# Mutating a nanobody against a bacterial cyclophilin-like protein

A tryptophan on a beta strand is the landmark of this site, which also offers other aromatic rings, glutamates and a stretch of loop. The target is a bacterial cyclophilin TM1367-like domain-containing protein, possibly just one domain of it, and the binder is a nanobody. No affinity measurements support what follows: structures and outcomes alike are computed.

Target sequence: MRIKISFPGKGVMIRGALNDTRTAQKIWEALPQRTKGERWGDEFYFPLPISAEPENQKSAVEKGDIGYWIPGKALCLFFGPTPISKEGKIIPASPVNVVGRMEGDFDSLKILEDGDEVIVEKDEEN

Starting nanobody: QVQLVETGGGLVQPGGSLRLSCTASGFDFEDYPMTWYRQAPGKQRELVAVIAADGDITNYTDSVRGRFTISRDNTKNMVYLQMNSLKPEDTAVYYCNVKAGSSWGQGTQVTVSS

Predicted structure:
């Protein structure tokens, strides 16, 4: 399930792939989504309300991971350390369902700011 | 509805100490890391300290490391900032916040004057 993530206020676009988890399938079925997000260190997160149960949960993630954060009902894009990260580990606010990965140039996301608009949609060029 | 109430600010001399408190409500406090921010006049709000949900990980901005201590009491829905060896450059309004919130309290003023 390939996706396109666009940030029109910054002129940035990145592609990704959702995995085959049930959470990822629910996200896919809720696309497209247009909203605003926030930074938390080198994480950008935004609302994507779905009903999800703990699934493939990780207390530490990898650079490029896409997570679903159940308490915040939010999709999370990890492109580096969060404020509580230590010694090369990327530590989310609480365990997240890992639902996919971003592809390509993660450093392009470091220009994102609180309140930036984000659009997530199915990648029609698959 | 998320509510955050900061208290404990005041006027102190350089080298003094203050203890800030934050009462949090409207969310499951024990599930979230908590953060102290500060904002000096004409500057952007900056992160000061962060504490993990269970309190086992803390981190600080470099300018306060070794002087400030963040702590929390999950039974009281409280987060604290112990500020020691205060400097004039610590003068700011201090805010607590939760990652999931765009809600901010009114903050508490800390003034360190020579």

Numbering is sequential along each chain, with no antibody scheme. Mutations are always in the binder, mostly in its binding loops, the CDRs. Each variant is made from and compared with the incumbent, the best design so far, and replaces it only by doing better.

## Variant 1: Tyr32Phe

Problem: Does Tyr32Phe, in CDR1, leave predicted binding unchanged?

Solution: No, it goes up, and this variant becomes the incumbent. The starting design has no reliable pose, whereas Phe32 now rests against the target's Trp69 and Pro71. The mutation removes only a hydroxyl, suggesting that these largely nonpolar rings prefer a plain hydrocarbon partner.

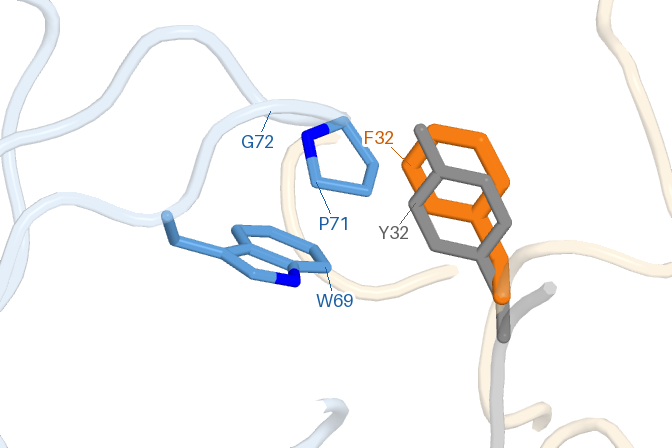
Tyr32Phe beside Trp69, Pro71 and Gly72, with the old side chain gray, the new one orange and target residues blue. Throughout, dashed lines are the polar contacts of just the one model drawn; some don't hold up in repeat predictions, and the text doesn't count them.

## Variant 2: Pro33Ile

Problem: If the Pro33Ile variant were built, would it be expected to beat the incumbent?

Solution: Probably not; it would fall far short. Pro33, in CDR1, lies against the target's Trp40 and Ala93, and with isoleucine no dependable pose emerges. Proline's compact ring also restrains the backbone, which another hydrophobic residue may be unable to imitate.

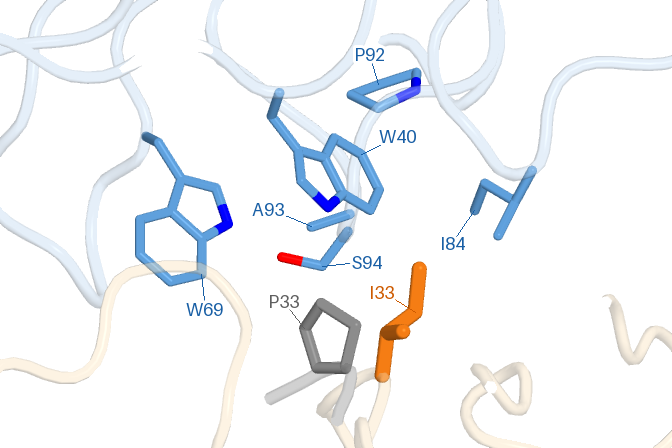
Pro33Ile with target residues including Trp40 and Ala93.

## Variant 3: Lys99Tyr

Problem: Is Lys99Tyr predicted to weaken or strengthen the binder's grip?

Solution: To weaken it greatly. Lys99, in CDR3, packs against the target's Trp40, Tyr45, Trp69 and Ala93 and forms a salt bridge with Glu43. Tyrosine leaves the pose uncertain. An aromatic ring might seem at home here, but it offers the glutamate no positive charge.

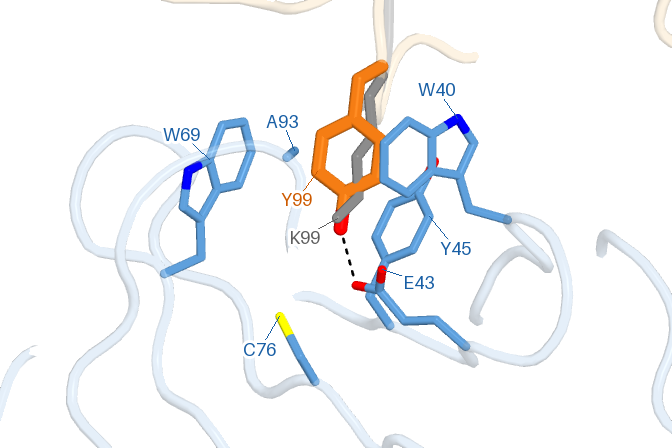
Lys99Tyr among target residues including Trp40, Glu43, Tyr45 and Trp69.

## Variant 4: Val50Trp + Ala100Val

Problem: Does Val50Trp + Ala100Val leave modelled binding unchanged?

Solution: No, it drops sharply. Val50, in CDR2, sits against the target's Pro83 and Ile84. Ala100, in CDR3, touches the target's Trp69 and hydrogen-bonds through its backbone to Tyr45. The variant finds no reliable pose. Both replacements add bulk, so crowding is plausible, but neither can be singled out.

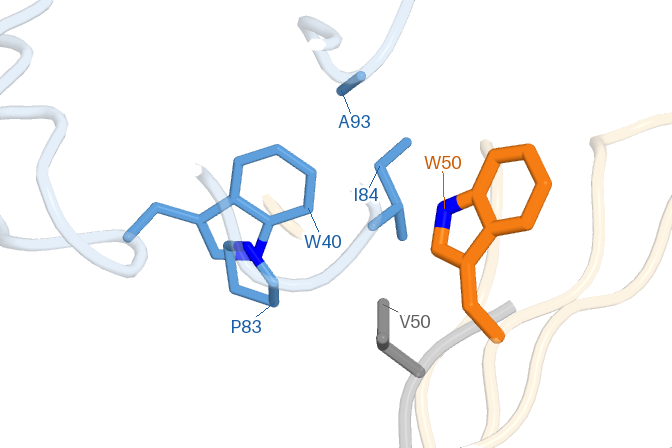
Val50Trp near the target's Trp40, Pro83, Ile84 and Ala93.

## Variant 5: Lys99Pro + Ala100Gly

Problem: Would Lys99Pro + Ala100Gly be expected to outbind the incumbent?

Solution: Probably not; it would fall short. A pose survives, but Pro99 reaches only the target's Trp40, giving up the salt bridge and the rest of lysine's packing. Gly100 keeps the backbone hydrogen bond to the target's Tyr45 but loses contact with Trp69. Losing lysine looks the likelier cost, although the pair cannot prove it.

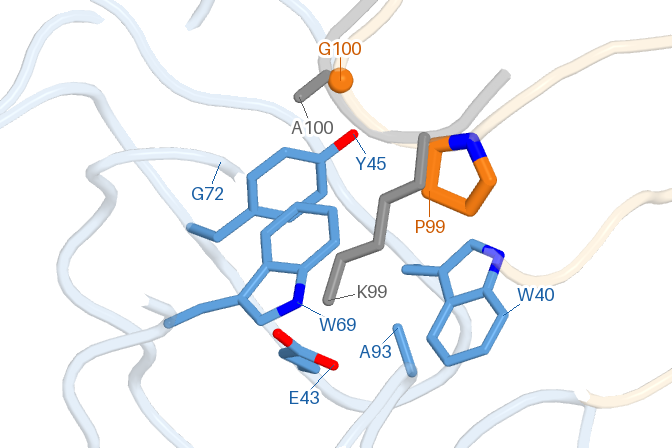
Lys99Pro + Ala100Gly with target residues including Trp40, Glu43, Tyr45 and Trp69.

## Variant 6: Pro33Leu + Ala100Gly

Problem: Does Pro33Leu + Ala100Gly weaken or strengthen the predicted grip?

Solution: It weakens it. With the pose uncertain, neither the packing of binder position 33 on the target's Trp40 and Ala93 nor the bond from position 100 to Tyr45 can be confirmed. Leucine may share isoleucine's difficulty in replacing proline, but glycine's part is unresolved.

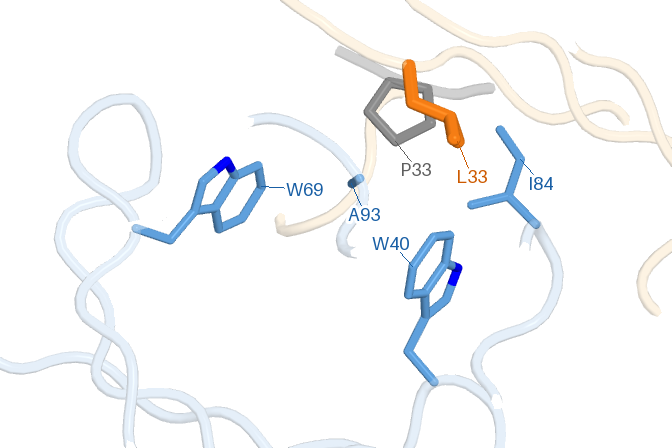
Pro33Leu near the target's Trp40, Trp69, Ile84 and Ala93.

## Variant 7: Lys99Leu

Problem: Does Lys99Leu leave computed binding unchanged?

Solution: No, it falls steeply, and no trustworthy pose remains. Leucine offers hydrocarbon for the target's aromatic rings, but it is shorter than lysine and cannot form a salt bridge with Glu43. Hydrophobicity alone appears insufficient.

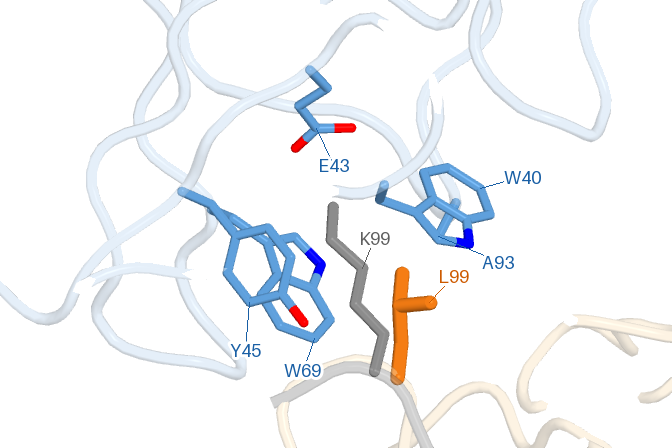
Lys99Leu beside the target's Trp40, Glu43, Tyr45, Trp69 and Ala93.

## Variant 8: Lys99Ala

Problem: If built, would Lys99Ala be expected to beat the incumbent?

Solution: Probably not; it would trail far behind, with no settled pose. Alanine removes both the charge and most of the chain that lay against the target's rings. So small a residue is unlikely to clash, which suggests lysine contributes something that is missed.

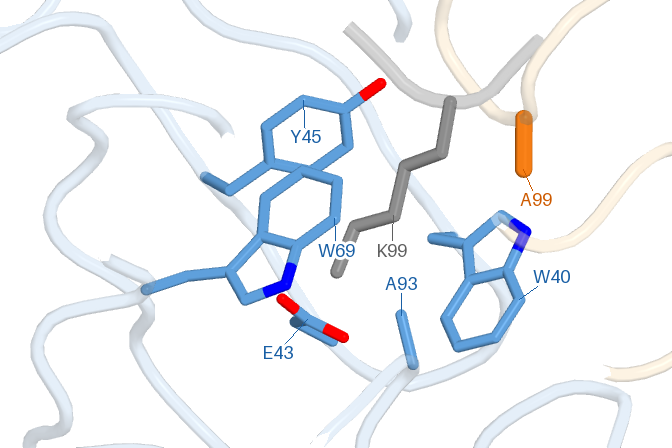
Lys99Ala laid onto the earlier design's pose, with target residues including Trp40, Glu43 and Tyr45.

## Variant 9: Val50Arg

Problem: Is Val50Arg predicted to loosen or tighten the grip?

Solution: To loosen it greatly. A long, charged side chain replaces the valine that met the target's Pro83 and Ile84, and the pose becomes unreliable. Alongside the earlier tryptophan variant, this suggests a snug spot suited to a small nonpolar residue.

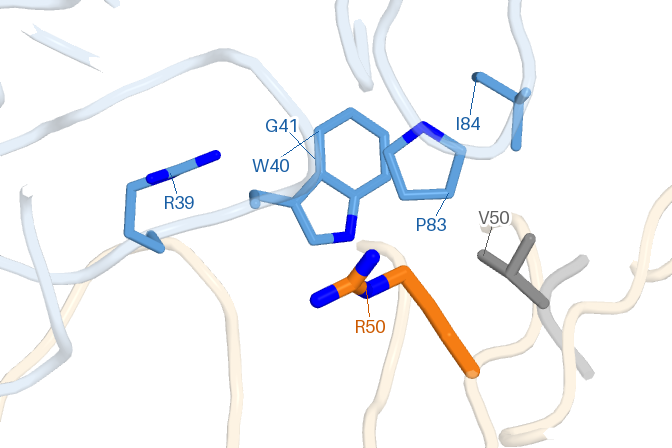
Val50Arg with target residues including Trp40, Pro83 and Ile84.

## Variant 10: Phe32Tyr + Thr58Tyr

Problem: Does Phe32Tyr + Thr58Tyr leave predicted binding unchanged?

Solution: No, it goes down. Tyr32 still meets the target's Trp69 and Pro71, and even adds a hydrogen bond to the Pro71 backbone. In CDR2, however, Thr58's backbone hydrogen bond to the target's Lys86 disappears, and Tyr58 only grazes that residue. Either mutation could be responsible; a new hydrogen bond does not guarantee a better design.

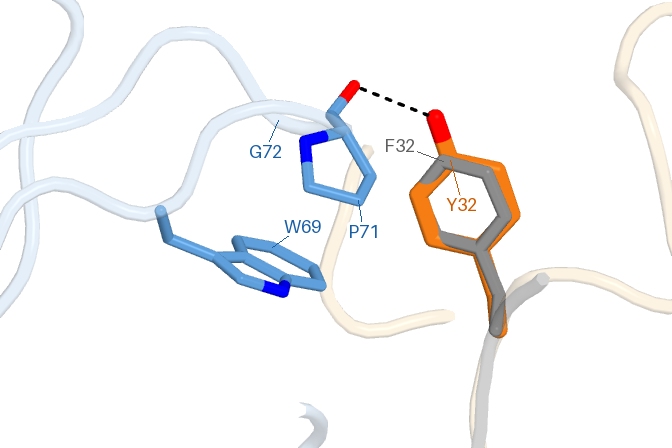
Phe32Tyr beside the target's Trp69, Pro71 and Gly72.

## Variant 11: Ile57Leu + Ala100Gly

Problem: Would Ile57Leu + Ala100Gly be expected to outbind the incumbent?

Solution: Most likely, yes, and it becomes the incumbent, keeping Phe32. Leu57, in CDR2, packs against the target's Ile84 as isoleucine did. Gly100 gives up the target's Trp69 but retains its backbone bond to Tyr45. The binder's Asn59 also gains a hydrogen bond to the backbone of the target's Ser85. CDR2 may be settling more comfortably, but neither mutation earns the credit alone.

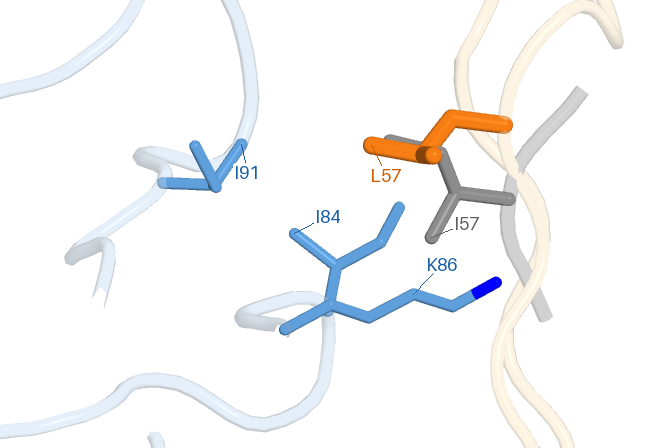
Ile57Leu near the target's Ile84, Lys86 and Ile91.

## Variant 12: Phe32Tyr

Problem: Does Phe32Tyr by itself weaken or strengthen the modelled grip?

Solution: It weakens it greatly. Tyrosine still lies against the target's Trp69 and Pro71, so the local contacts do not explain the drop. Elsewhere, the binder's Leu57 loses contact with the target's Ile84, hinting that the hydroxyl shifts how the nanobody sits.

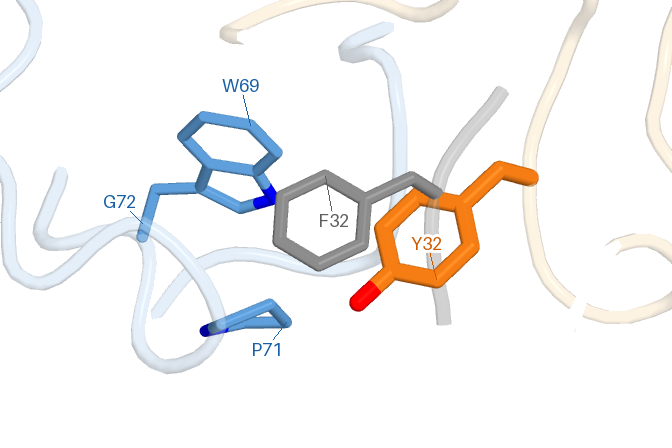
Phe32Tyr with the target's Trp69, Pro71 and Gly72.

## Variant 13: Phe32Tyr + Leu57Ile

Problem: Does Phe32Tyr + Leu57Ile leave computed binding unchanged?

Solution: No, it declines. Tyr32 only brushes the target's Trp69, Pro71 and Ser94. Ile57 packs against the target's Ile84 and now Lys86, but the binder's Asn59 loses its bond to the target's Ser85. The result fits a preference for phenylalanine, without establishing what isoleucine costs, if anything.

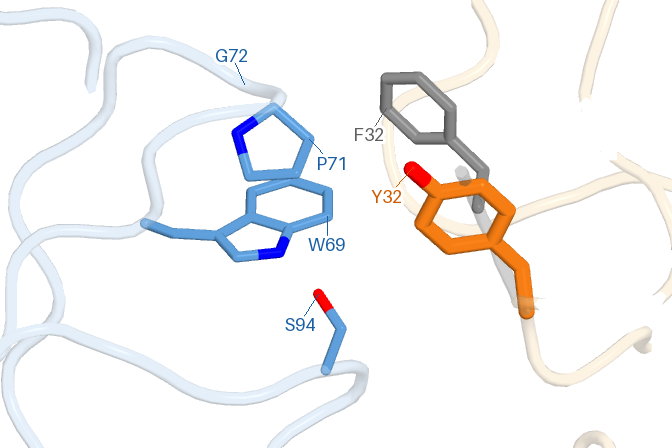
Phe32Tyr near the target's Trp69, Pro71, Gly72 and Ser94.

## Variant 14: Asn59Ser + Ser102Gly

Problem: If built, would Asn59Ser + Ser102Gly be expected to beat the incumbent?

Solution: Probably not; it would fall short. Asn59, in CDR2, hydrogen-bonds to the backbone of the target's Pro83 and Ser85 and packs against Lys86. Serine merely skims the target's Ile84, perhaps being too short for those bonds. CDR3 position 102 grazes the target's Glu38 either way, making Asn59Ser the likelier, though unproven, cause.

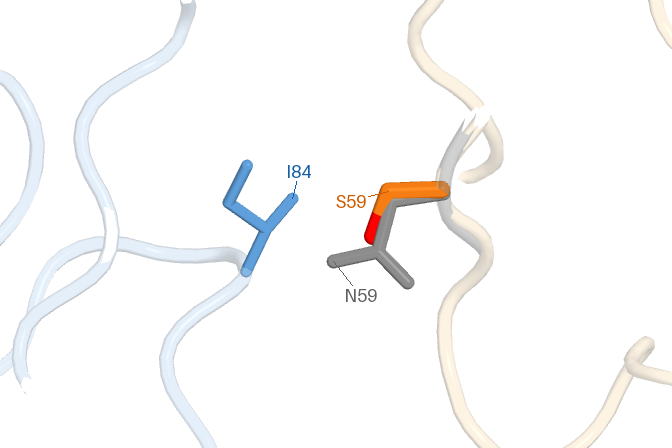
Asn59Ser near the target's Ile84, with the old binder laid onto the new pose.

## Variant 15: Gly101Glu

Problem: Is Gly101Glu predicted to weaken or strengthen the grip?

Solution: Neither; it is essentially unchanged, and the incumbent stays. Gly101, in CDR3, has only a glancing contact with the target's Glu38, and glutamate makes no lasting contact at all. The new charge probably stays in solvent, away from the interface.

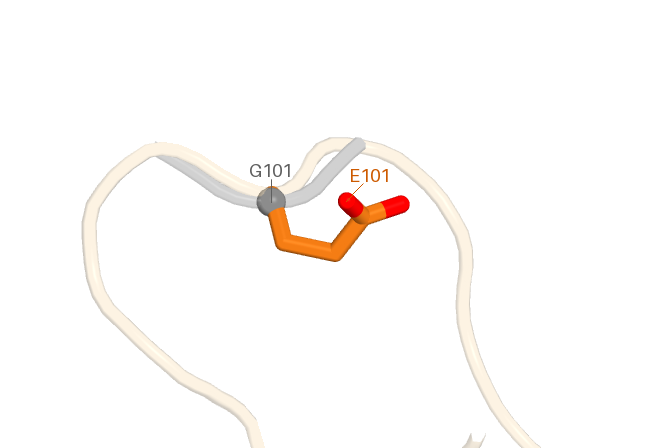
Gly101Glu, with no target residue close enough to be drawn.

## Variant 16: Asp31Leu + Pro33Ile

Problem: Does Asp31Leu + Pro33Ile leave predicted binding unchanged?

Solution: No, it falls sharply. In the incumbent's CDR1, Asp31 rests against the target's Pro71, and Pro33 against Ala93. The variant has no dependable pose. Pro33Ile alone was enough to do this earlier, so little can be learned about Leu31.

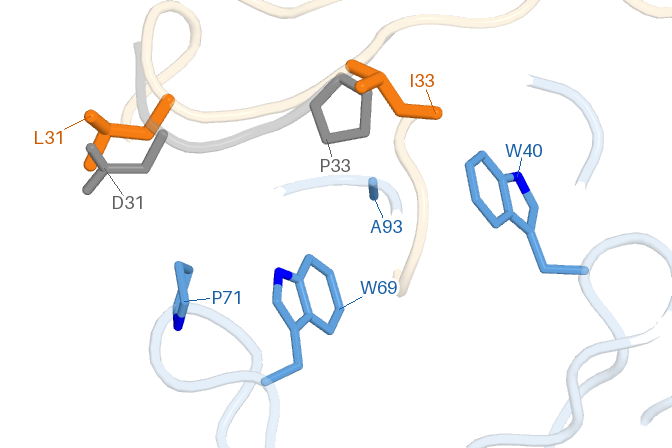
Asp31Leu + Pro33Ile near the target's Trp40, Trp69, Pro71 and Ala93.

## Variant 17: Pro33Ser + Lys99Leu

Problem: Would Pro33Ser + Lys99Leu be expected to outbind the incumbent?

Solution: Probably not; it would fall far short, and its pose is uncertain. It gives up both the proline ring against the target's Ala93 and the charge paired with Glu43. Lys99Leu alone was already very damaging, so serine cannot be judged separately.

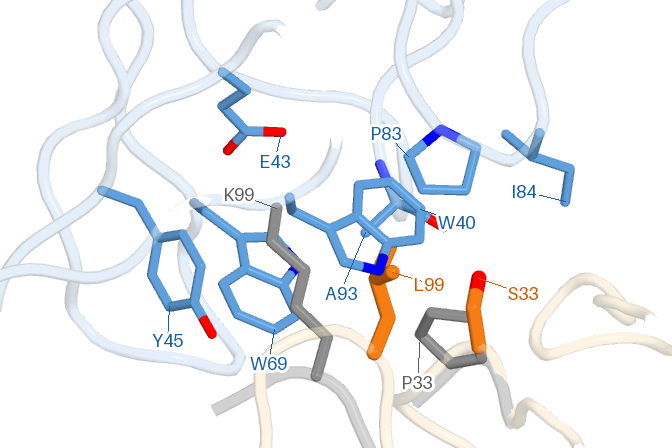
Pro33Ser + Lys99Leu laid onto the earlier design's pose, with target residues including Trp40, Glu43 and Ala93.

## Variant 18: Lys99Val

Problem: Does Lys99Val weaken or strengthen the computed grip?

Solution: It weakens it greatly, leaving no reliable pose. Short, branched valine lacks both lysine's reach along the target's aromatic rings and its charge for Glu43. Every replacement tried here is uncharged, so these two roles cannot be fully separated.

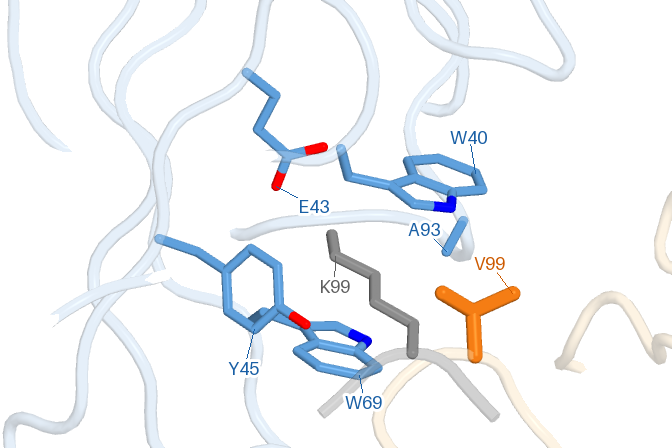
Lys99Val beside the target's Trp40, Glu43, Tyr45, Trp69 and Ala93.

## Variant 19: Asp31Leu + Ala53Pro

Problem: Does Asp31Leu + Ala53Pro leave modelled binding unchanged?

Solution: No, it goes up, and this variant becomes the incumbent. Leu31 only grazes the target's Pro71, where aspartate had packed. In CDR2, Ala53 had no lasting contact, while Pro53 brushes the target's Ala93 and Ser94. Such light contacts do not explain the gain. Removing a charge or stiffening the loop might help, but neither mutation is tested alone.

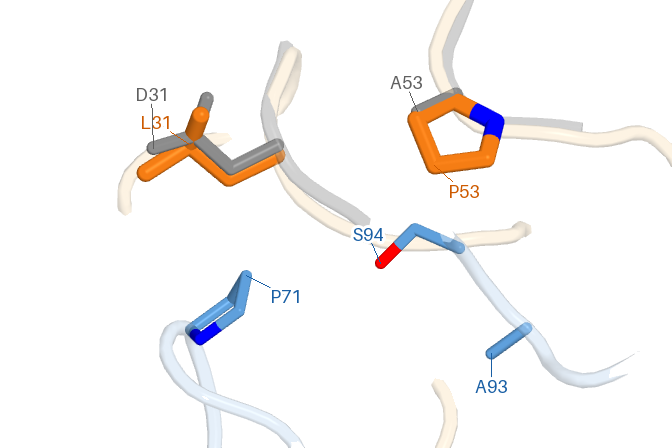
Asp31Leu + Ala53Pro near the target's Pro71, Ala93 and Ser94.

## The resulting design

The best design overall is variant 19, carrying Asp31Leu + Tyr32Phe + Ala53Pro + Ile57Leu + Ala100Gly. It is predicted to bind far better than the start, although its modelled interface is only moderately certain.

Final nanobody: QVQLVETGGGLVQPGGSLRLSCTASGFDFELFPMTWYRQAPGKQRELVAVIAPDGDLTNYTDSVRGRFTISRDNTKNMVYLQMNSLKPEDTAVYYCNVKGGSSWGQGTQVTVSS

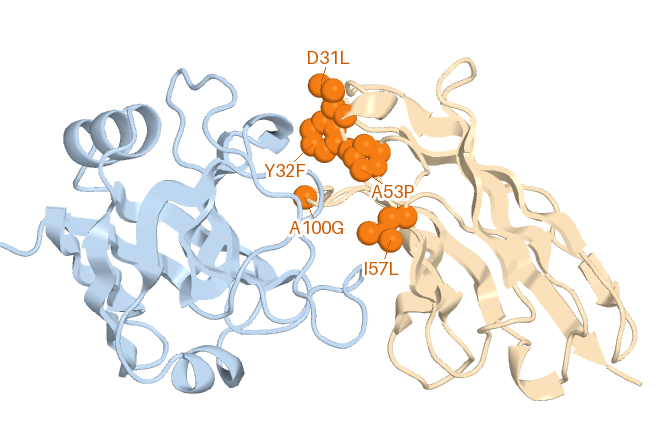
The whole final complex, with the target pale blue, the binder pale orange and side chains that differ from the start as orange spheres.

## What this target wants from a binder

The predictions favor lysine at binder position 99: a long chain against the target's Trp40, Tyr45, Trp69 and Ala93, ending in a positive charge for Glu43. Next door, glycine suffices at position 100, whose bond to the target's Tyr45 uses the backbone. In CDR1 they favor Phe32 against the target's Trp69 and Pro71, and Pro33 against Trp40 and Ala93.

Along the target's loop, they favor aliphatic side chains: the binder's framework Leu47 on Pro83, Val50 on Pro83 and Ile84, and Leu57 on Ile84, Lys86 and Ile91. Hydrogen bonds complete this patch, from the binder's Thr58 backbone to the target's Lys86, and from its Asn59 to the target backbone at Pro83 and Ser85.

The predictions argue against uncharged residues at binder position 99, tyrosine at 32, replacing Pro33, and large or charged residues at 50. More tentatively, they discourage shortening Asn59 or enlarging Thr58, while position 101 tolerates glutamate without benefit.